# Fitting an antibody to ribosomal protein L7ae-like

On one side of the 50S ribosomal protein L7ae-like protein from Bacillota, strands and loops run alongside a helix, presenting a mix of acidic side chains, lysines, tyrosines and small hydrophobic groups. An antibody Fv covers this surface, and here we follow what happens as its side chains are swapped. Every structure and every effect on binding comes from computation, not from an experiment.

Target: MAVHENKVIGLKQTVKAIKQNRAKLVYVAEDANSSLTGPVVEICNKKEIDVEYVKTSRELGLLNGISVCAAVVCILK

Starting Fv: VH: QVQLVQSGAEVKKPGSSVKVSCKASGGNAFYRLISWVRQAPGQGLEYLGWIMAVFGEAKYNEKFKGRVTITADKSTSTAYMELSSLRSEDTAVYYCARIVIGPGPKDGGYYWGQGTMVTVSS VL: DVVMTQSPLSLPVTLGQPASISCRSSQSVVNSNGNNKLYWFQQRPGQSPRRLIYKASNRDSGVPDRFSGSGSGTDFTLKISRVEAEDVGVYYCMQDVSDPATFGQGTKLEIK

Structure prediction before any mutation:
């Protein structure tokens, strides 16, 4: 059974949630442009926010019910 | 750190089913991708499928389609693999594992459960 | 499915000597971002497997530097510069570029 989680989708909203100390865990698409996702991963590491990888941005989008690719998805506290 | 602890060994008759549990503890263990892999005696590793419990999504190796079901229970932080219509060829050690495909994890590793021996007596 | 073929399947080595294990995939394991989705695992006798190398060439934390991975596309190599007694076991390559993830047959490393 699917679990409904409070989340935000995308780089901009994820960085915002991290800065507001609302981030629980960040999913990152491994095939996404590392110049875009790398800084997010670095911030997560610095703030000790867990990161979990998903193979493709297409899959991460589909898992979250959107028709477009998603580079990151942030699970909120 | 994250630990994966599996249920105990099972002996099953052909045609029956087995359900192996994998309890994830530590950190955000429930939010991790958990894979299932098996290894027949003296043989190599064979991938069964995976689950991301938060999303309610499981994917399966087509070789096992219709016989394998992977599920999870958030309240107990436990993933399950059920294999039905058992055959003697299904005798193997079954592992749950966190096989991360990207850079190393922040929290220090990739983990395999201790394995669960399932013996299907012919 | 992507077929992973390892060579050799049995590798007797004298202590202190180098060892080399080859892994070939039936199709490219490079994802759209240019990463080689190729992994190496070690399984010591009686133990669960352990990941050594991710993305073809990156050592996991705690893996001795005598282990190195190389290659790209379809041809990959795991090298051990000086084999120690603790390196006995079976080594598997795995691809994760397409579902299902698939493993090579394994290479059994033994001390002769």
């Amino acid at each position: 059974m699917a679990v409904h989680e409070n989340k935000v989708i995308g780089l901009k909203q994820t960085v915002k949630a991290i800065k507001q100390n609302r981030a629980k865990l960040v999913y990152v698409a491994e095939d996404a442009n590392s110049s875009l996702t790398g800084p997010v991963v670095e911030i997560c590491n610095k703030k000790e926010i867990d990161v979990e990888y998903v193979k493709t941005s297409r899959e991460l989008g589909l898992l979250n019910g959107i028709s477009v690719c998603a580079a990151v998805v942030c699970i909120l506290k | 750190q994250v630990q994966l602890v599996q249920s105990g060994a099972e002996v099953k008759k052909p045609g029956s089913s087995v359900k192996v549990s994998c309890k994830a503890s530590g950190g955000n263990a429930f939010y991790r991708l958990i894979s299932w892999v098996r290894q027949a005696p003296g043989q190599g590793l064979e991938y069964l499928g995976w689950i991301m419990a938060v999303f309610g999504e499981a994917k399966y190796n087509e070789k096992f389609k219709g016989r394998v079901t992977i599920t999870a229970d958030k309240s107990t932080s436990t993933a399950y693999m059920e294999l039905s219509s058992l055959r003697s060829e299904d005798t193997a050690v079954y592992y749950c594992a966190r096989i991360v495909i990207g850079p190393g994890p922040k929290d220090g590793g990739y983990y395999w459960g201790q394995g669960t021996m399932v013996t299907v007596s012919s | 499915d992507v077929v992973m073929t390892q060579s050799p399947l049995s590798l007797p080595v004298t202590l202190g000597q180098p060892a080399s294990i080859s892994c070939r995939s039936s199709q490219s394991v490079v994802n759209s971002n240019g990463n080689n989705k190729l992994y190496w695992f070690q399984q010591r006798p009686g133990q669960s497997p352990r990941r050594l190398i991710y993305k073809a060439s990156n050592r996991d934390s705690g893996v001795p530097d005598r282990f190195s991975g190389s290659g790209s596309g379809t041809d990959f190599t795991l090298k051990i510069s000086r084999v120690e007694a603790e390196d006995v076991g079976v080594y598997y390559c795995m691809q994760d570029v397409s579902d299902p993830a698939t493993f090579g047959q394994g290479t059994k490393l033994e001390i002769k």

Antibody residues are marked VH (heavy chain) or VL (light chain), and numbering runs sequentially along each chain. Each variant is built from and compared with the baseline, the best design so far.

## CDR-H1 and the acidic strand edge

What does VH Arg32Leu do?

Prediction: The modelled interaction gets much weaker. VH Arg32 forms salt bridges with target Asp50 and Glu52 and hydrogen-bonds to the backbone of Val51 between them. Leucine can do neither, and the variant cannot be placed reliably on the target. The likely cost is leaving two acids without their positive partner.

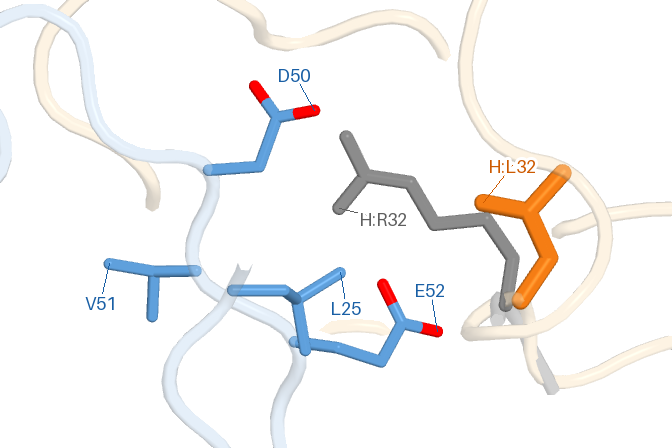
VH Arg32Leu, overlaid on the baseline pose near target Asp50, Val51 and Glu52, with the old side chain gray, the new one orange and target residues blue. The close-ups each come from a single predicted structure, whose polar contacts are dashed; only those that persist from model to model count as bonds in the text.

## CDR-L1 and CDR-H3

How does VL Asn33Ser fare?

Prediction: Binding is expected to stay about the same, and the baseline stands. The asparagine rests against target Asp31 and hydrogen-bonds to the backbone of target Ala32. The shorter serine only grazes target Glu30 and Asp31, so the original contacts seem to contribute little.

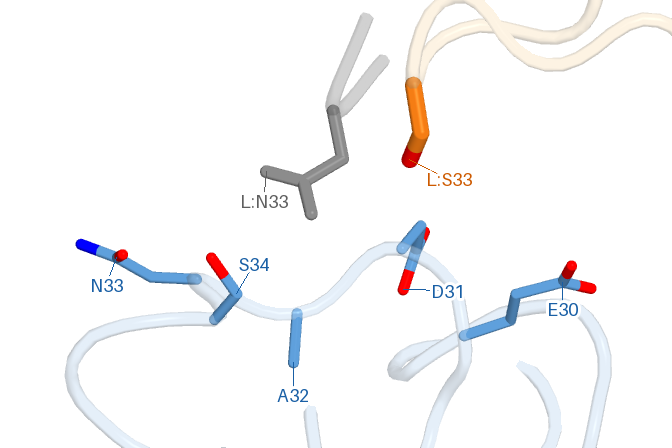
VL Asn33Ser beside target Glu30, Asp31 and Ala32.

What comes of VH Lys106Ile?

Prediction: The modelled interface holds level, and the swap is not kept. The lysine lies against target Glu48, while isoleucine meets target Asn45 instead. A positive charge appears optional here, even with an acid nearby.

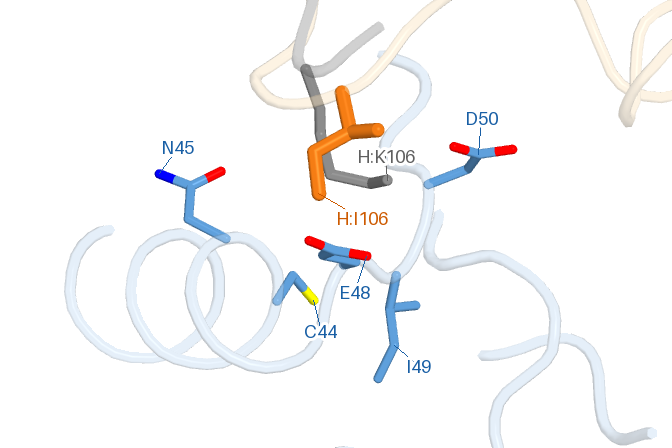
VH Lys106Ile near target Asn45 and Glu48.

What happens with VH Gly102Arg?

Prediction: The swap is predicted to diminish binding sharply. The glycine only brushes target Glu30 and Tyr53, and with arginine no dependable binding pose emerges. The loop may need glycine's small size or backbone freedom, though the contacts cannot settle this.

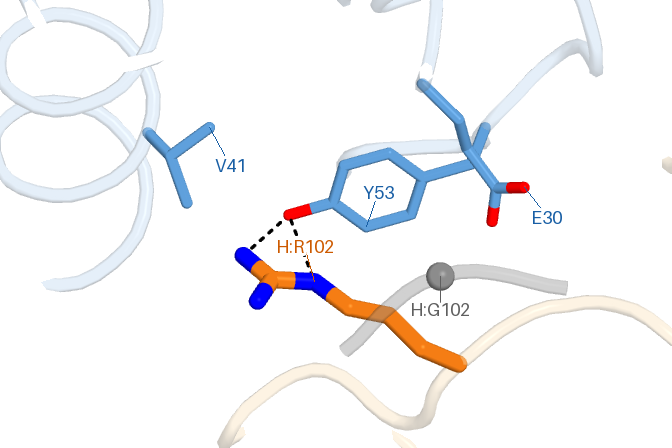
VH Gly102Arg with target Glu30, Val41 and Tyr53.

Where does VH Val100Leu lead?

Prediction: The modelled interaction is essentially unchanged, so valine stays. Neither side chain keeps a steady contact with the target, which probably explains why one extra carbon matters so little.

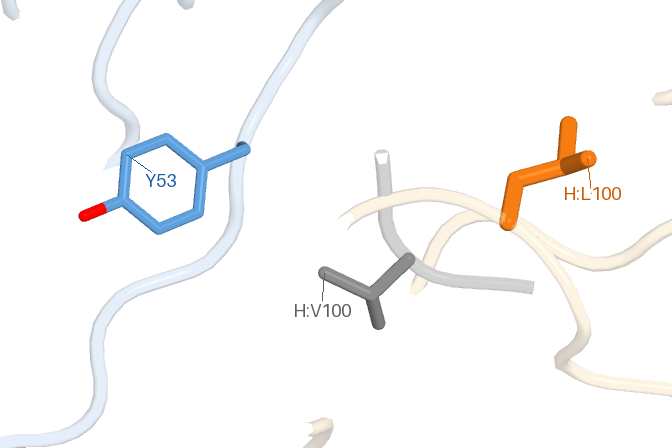
VH Val100Leu and target Tyr53.

## CDR-H1 across the strands

What is the effect of VH Arg32His?

Prediction: This variant is expected to be a weaker binder. Histidine hydrogen-bonds to target Asp50, but arginine's salt bridges and its bond to the target Val51 backbone are gone. A new contact between VH Phe30 and target Val3 does not make up the difference. Shorter and mostly uncharged, histidine seems only a partial substitute.

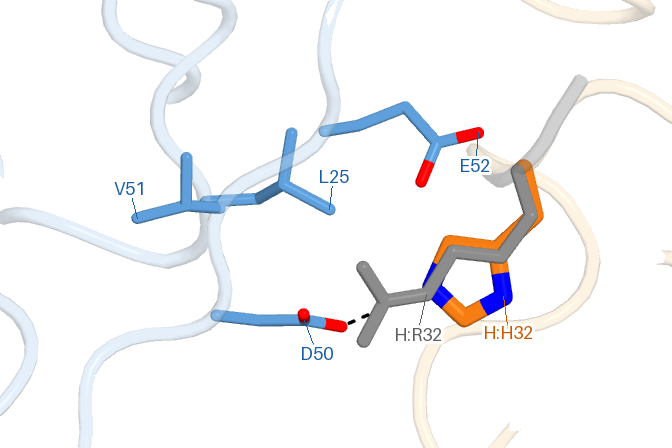
VH Arg32His facing target Asp50, Val51 and Glu52.

How does the interface respond to VH Tyr31Leu?

Prediction: The modelled interface deteriorates severely. The tyrosine sits against target Glu5, Lys24 and Leu25, hydrogen-bonding to the first two, while its backbone bonds to target Tyr27. The leucine variant has no trustworthy pose. A purely hydrophobic side chain is plausibly a poor match for these charged neighbours.

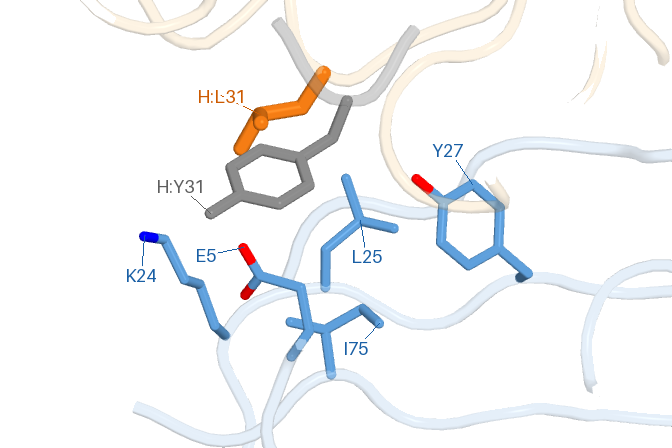
VH Tyr31Leu, overlaid on the baseline pose near target Glu5, Lys24, Leu25 and Tyr27.

What about VH Arg32Glu together with VH Gly56Ala?

Prediction: A far weaker binder is expected, with no clear placement on the target. Glutamate would put a negative charge where arginine pairs with target Asp50 and Glu52, making repulsion a natural suspect. VH Gly56 only skims target Met1 and Ala2, but its swap is not tested alone and may share the blame.

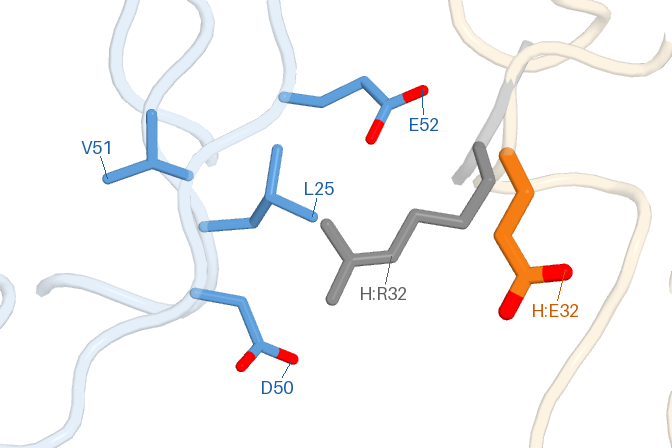
VH Arg32Glu, overlaid on the baseline pose near target Asp50 and Glu52.

## CDR-H2 and CDR-H1, between strand and helix

What does VH Met52Tyr bring?

Prediction: The modelled interaction gets stronger, and this variant becomes the baseline. Methionine contacts target Tyr27 and Val54. Tyrosine keeps both, reaches Leu63 on the target helix and hydrogen-bonds to the backbone of target Tyr53. The ring seems to span strand and helix better, even though VH Tyr31 loses its hydrogen bond to target Lys24 and VH Lys74 leaves target Val3.

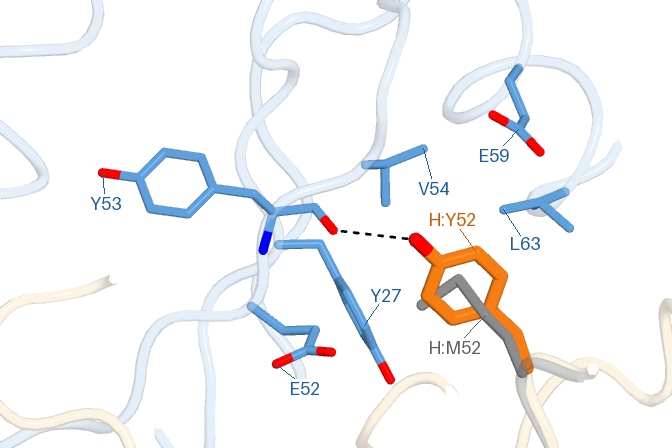
VH Met52Tyr among target Tyr27, Tyr53, Val54 and Leu63.

How does VH Leu33Lys turn out?

Prediction: The swap is predicted to boost binding and joins the baseline. Both residues make the same backbone hydrogen bond to target Glu52, and the new lysine sits near target Lys55, a like charge. These local contacts do not explain the gain. An indirect effect is possible, since VH Lys74 regains target Val3 and VH Lys106 now touches target Asn45.

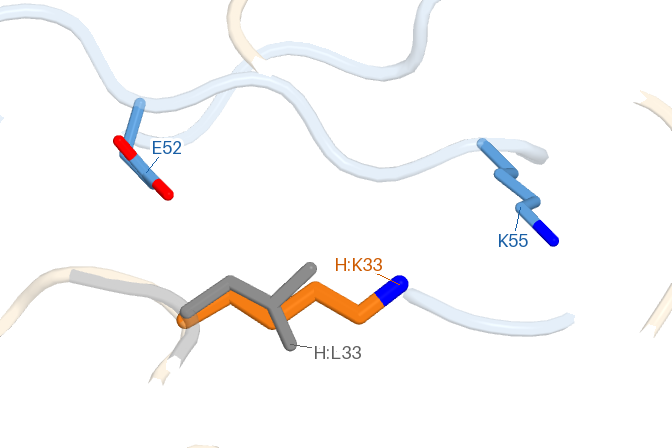
VH Leu33Lys near target Glu52 and Lys55.

What follows from pairing VH Tyr52Trp with VH Phe55Met?

Prediction: The modelled interaction gets much weaker, and neither swap is kept. Tryptophan retains target Tyr27 and Val54 and adds Glu52, but gives up Leu63 and the bond to the Tyr53 backbone. Methionine retains target Tyr27 and Leu63 but loses Asn64. Nearby, VH Trp50 parts from target Glu59, and VH Val54 from target Tyr27. The loop's overall fit appears disturbed, though neither swap can be singled out.

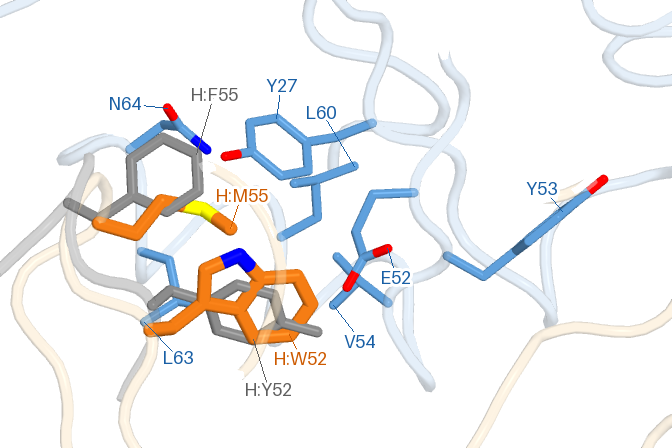
VH Tyr52Trp and VH Phe55Met with target Tyr27, Val54, Leu63 and Asn64.

## CDR-L1, CDR-H1 and their charged neighbours

What does VL Lys37Tyr change?

Prediction: Expected binding stays about level, so the baseline is unchanged. A salt bridge to target Glu30 becomes a hydrogen bond, and the ring leans on target Lys55. VH Ile101 gains contact with both of those residues. Meanwhile, VH Trp50 loses target Glu59, and VH Tyr52 loses target Val54 and its bond to the Tyr53 backbone. Gains and losses may simply cancel.

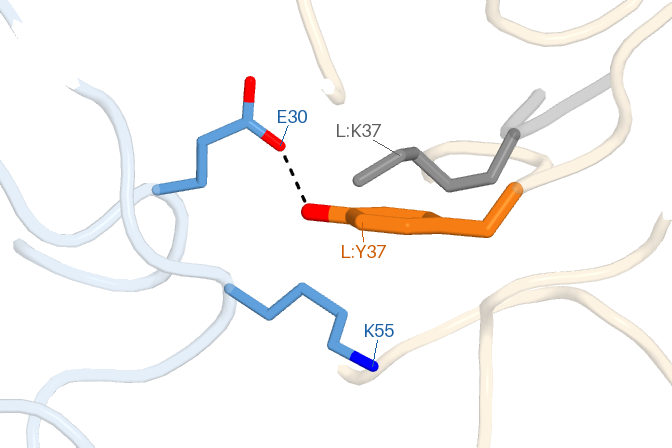
VL Lys37Tyr beside target Glu30 and Lys55.

What if VH Tyr31Glu accompanies VL Lys37Tyr?

Prediction: The modelled interface improves, and both swaps enter the baseline. VH Glu31 gives up tyrosine's contacts with target Glu5 and Ile75, keeps the backbone bond to target Tyr27 and forms a salt bridge with target Lys24. VL Tyr37 again engages target Glu30 and Lys55. Because the VL swap alone is neutral, the glutamate seems to make the difference, perhaps through its new charge pair and perhaps in concert with VL Tyr37.

Other contacts shift too. VH Arg32, Val54 and Phe55 pick up target Leu25, Ile75 and Leu60, respectively. VH Asn28 leaves target Leu25, and the hydrogen bonds from VH Arg32 to target Val51 and from VH Lys33 to target Glu52 disappear.

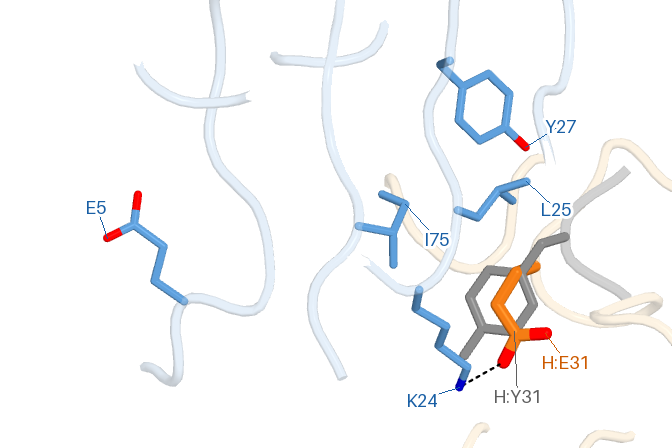
VH Tyr31Glu with target Glu5, Lys24, Tyr27 and Ile75.

How does VL Tyr37Leu compare?

Prediction: It is predicted to diminish binding, so tyrosine stays. Leucine makes no lasting target contact, forfeiting the hydrogen bond to target Glu30 and the packing against target Lys55. VH Val54 also loses target Ile75, although VH Arg32 and Lys33 recover their hydrogen bonds and VH Ile101 reaches target Glu30. Since lysine and tyrosine both serve at VL 37, a polar tip that reaches this acid is probably what matters.

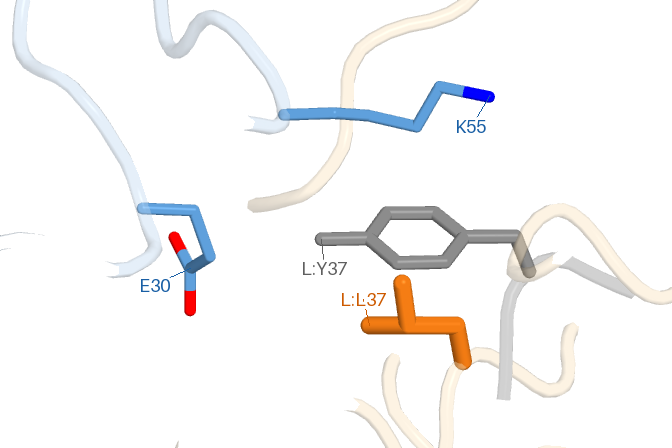
VL Tyr37Leu near target Glu30 and Lys55.

And VH Asn28Asp combined with VL Tyr37Leu?

Prediction: This variant is expected to be a much weaker binder and is set aside. VH Asn28 hydrogen-bonds to target Asp50 and the target Lys24 backbone. Aspartate loses both bonds and puts its charge next to target Asp50. VL Leu37 again sits idle, and VL Asp96 loses a backbone hydrogen bond to target Lys55. The drop exceeds that of the leucine alone, suggesting an added penalty from acid facing acid.

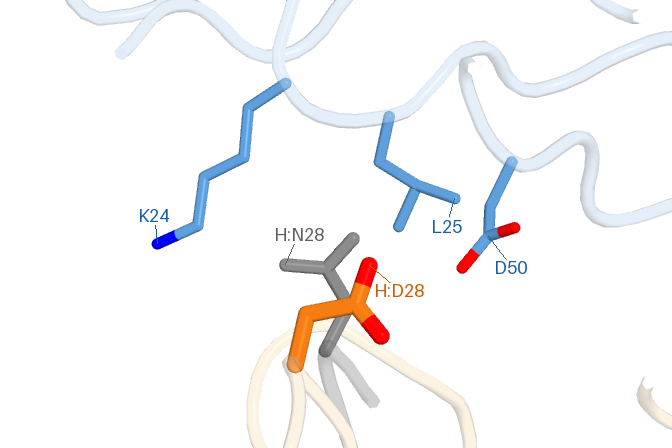
VH Asn28Asp with target Lys24, Leu25 and Asp50.

## The whole interface

The best design carries VH Tyr31Glu, VH Leu33Lys, VH Met52Tyr and VL Lys37Tyr. It is expected to be a much stronger binder than the starting Fv, and its interface is modelled with confidence.

Final Fv: VH: QVQLVQSGAEVKKPGSSVKVSCKASGGNAFERKISWVRQAPGQGLEYLGWIYAVFGEAKYNEKFKGRVTITADKSTSTAYMELSSLRSEDTAVYYCARIVIGPGPKDGGYYWGQGTMVTVSS VL: DVVMTQSPLSLPVTLGQPASISCRSSQSVVNSNGNNYLYWFQQRPGQSPRRLIYKASNRDSGVPDRFSGSGSGTDFTLKISRVEAEDVGVYYCMQDVSDPATFGQGTKLEIK

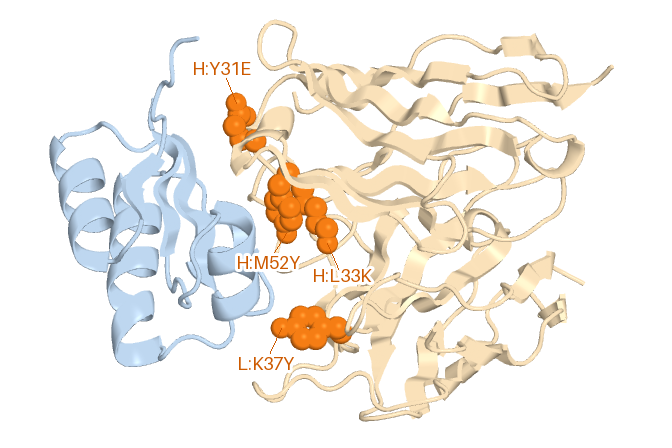
The final complex, with the target pale blue, the binder pale orange and side chains that differ from the start as orange spheres.

What does this target want? In CDR-H1, the predictions favor closely matched polar partners: arginine at VH 32 for target Asp50 and Glu52, neutral asparagine at VH 28, and glutamate at VH 31 for target Lys24. They also prefer lysine to leucine at VH 33, for reasons that remain unclear.

Over the hydrophobic patch around target Tyr27, Val54 and Leu63, they favor tyrosine at VH 52 alongside phenylalanine at VH 55. At VL 37, they favor a long side chain that can bond to target Glu30. VL 33, VH 100 and VH 106 each tolerate the swap tried.

The predictions argue against leucine at VH 31, VH 32 or VL 37, histidine at VH 32, acids facing target Asp50, arginine in place of VH Gly102, and the combination of VH Trp52 with VH Met55.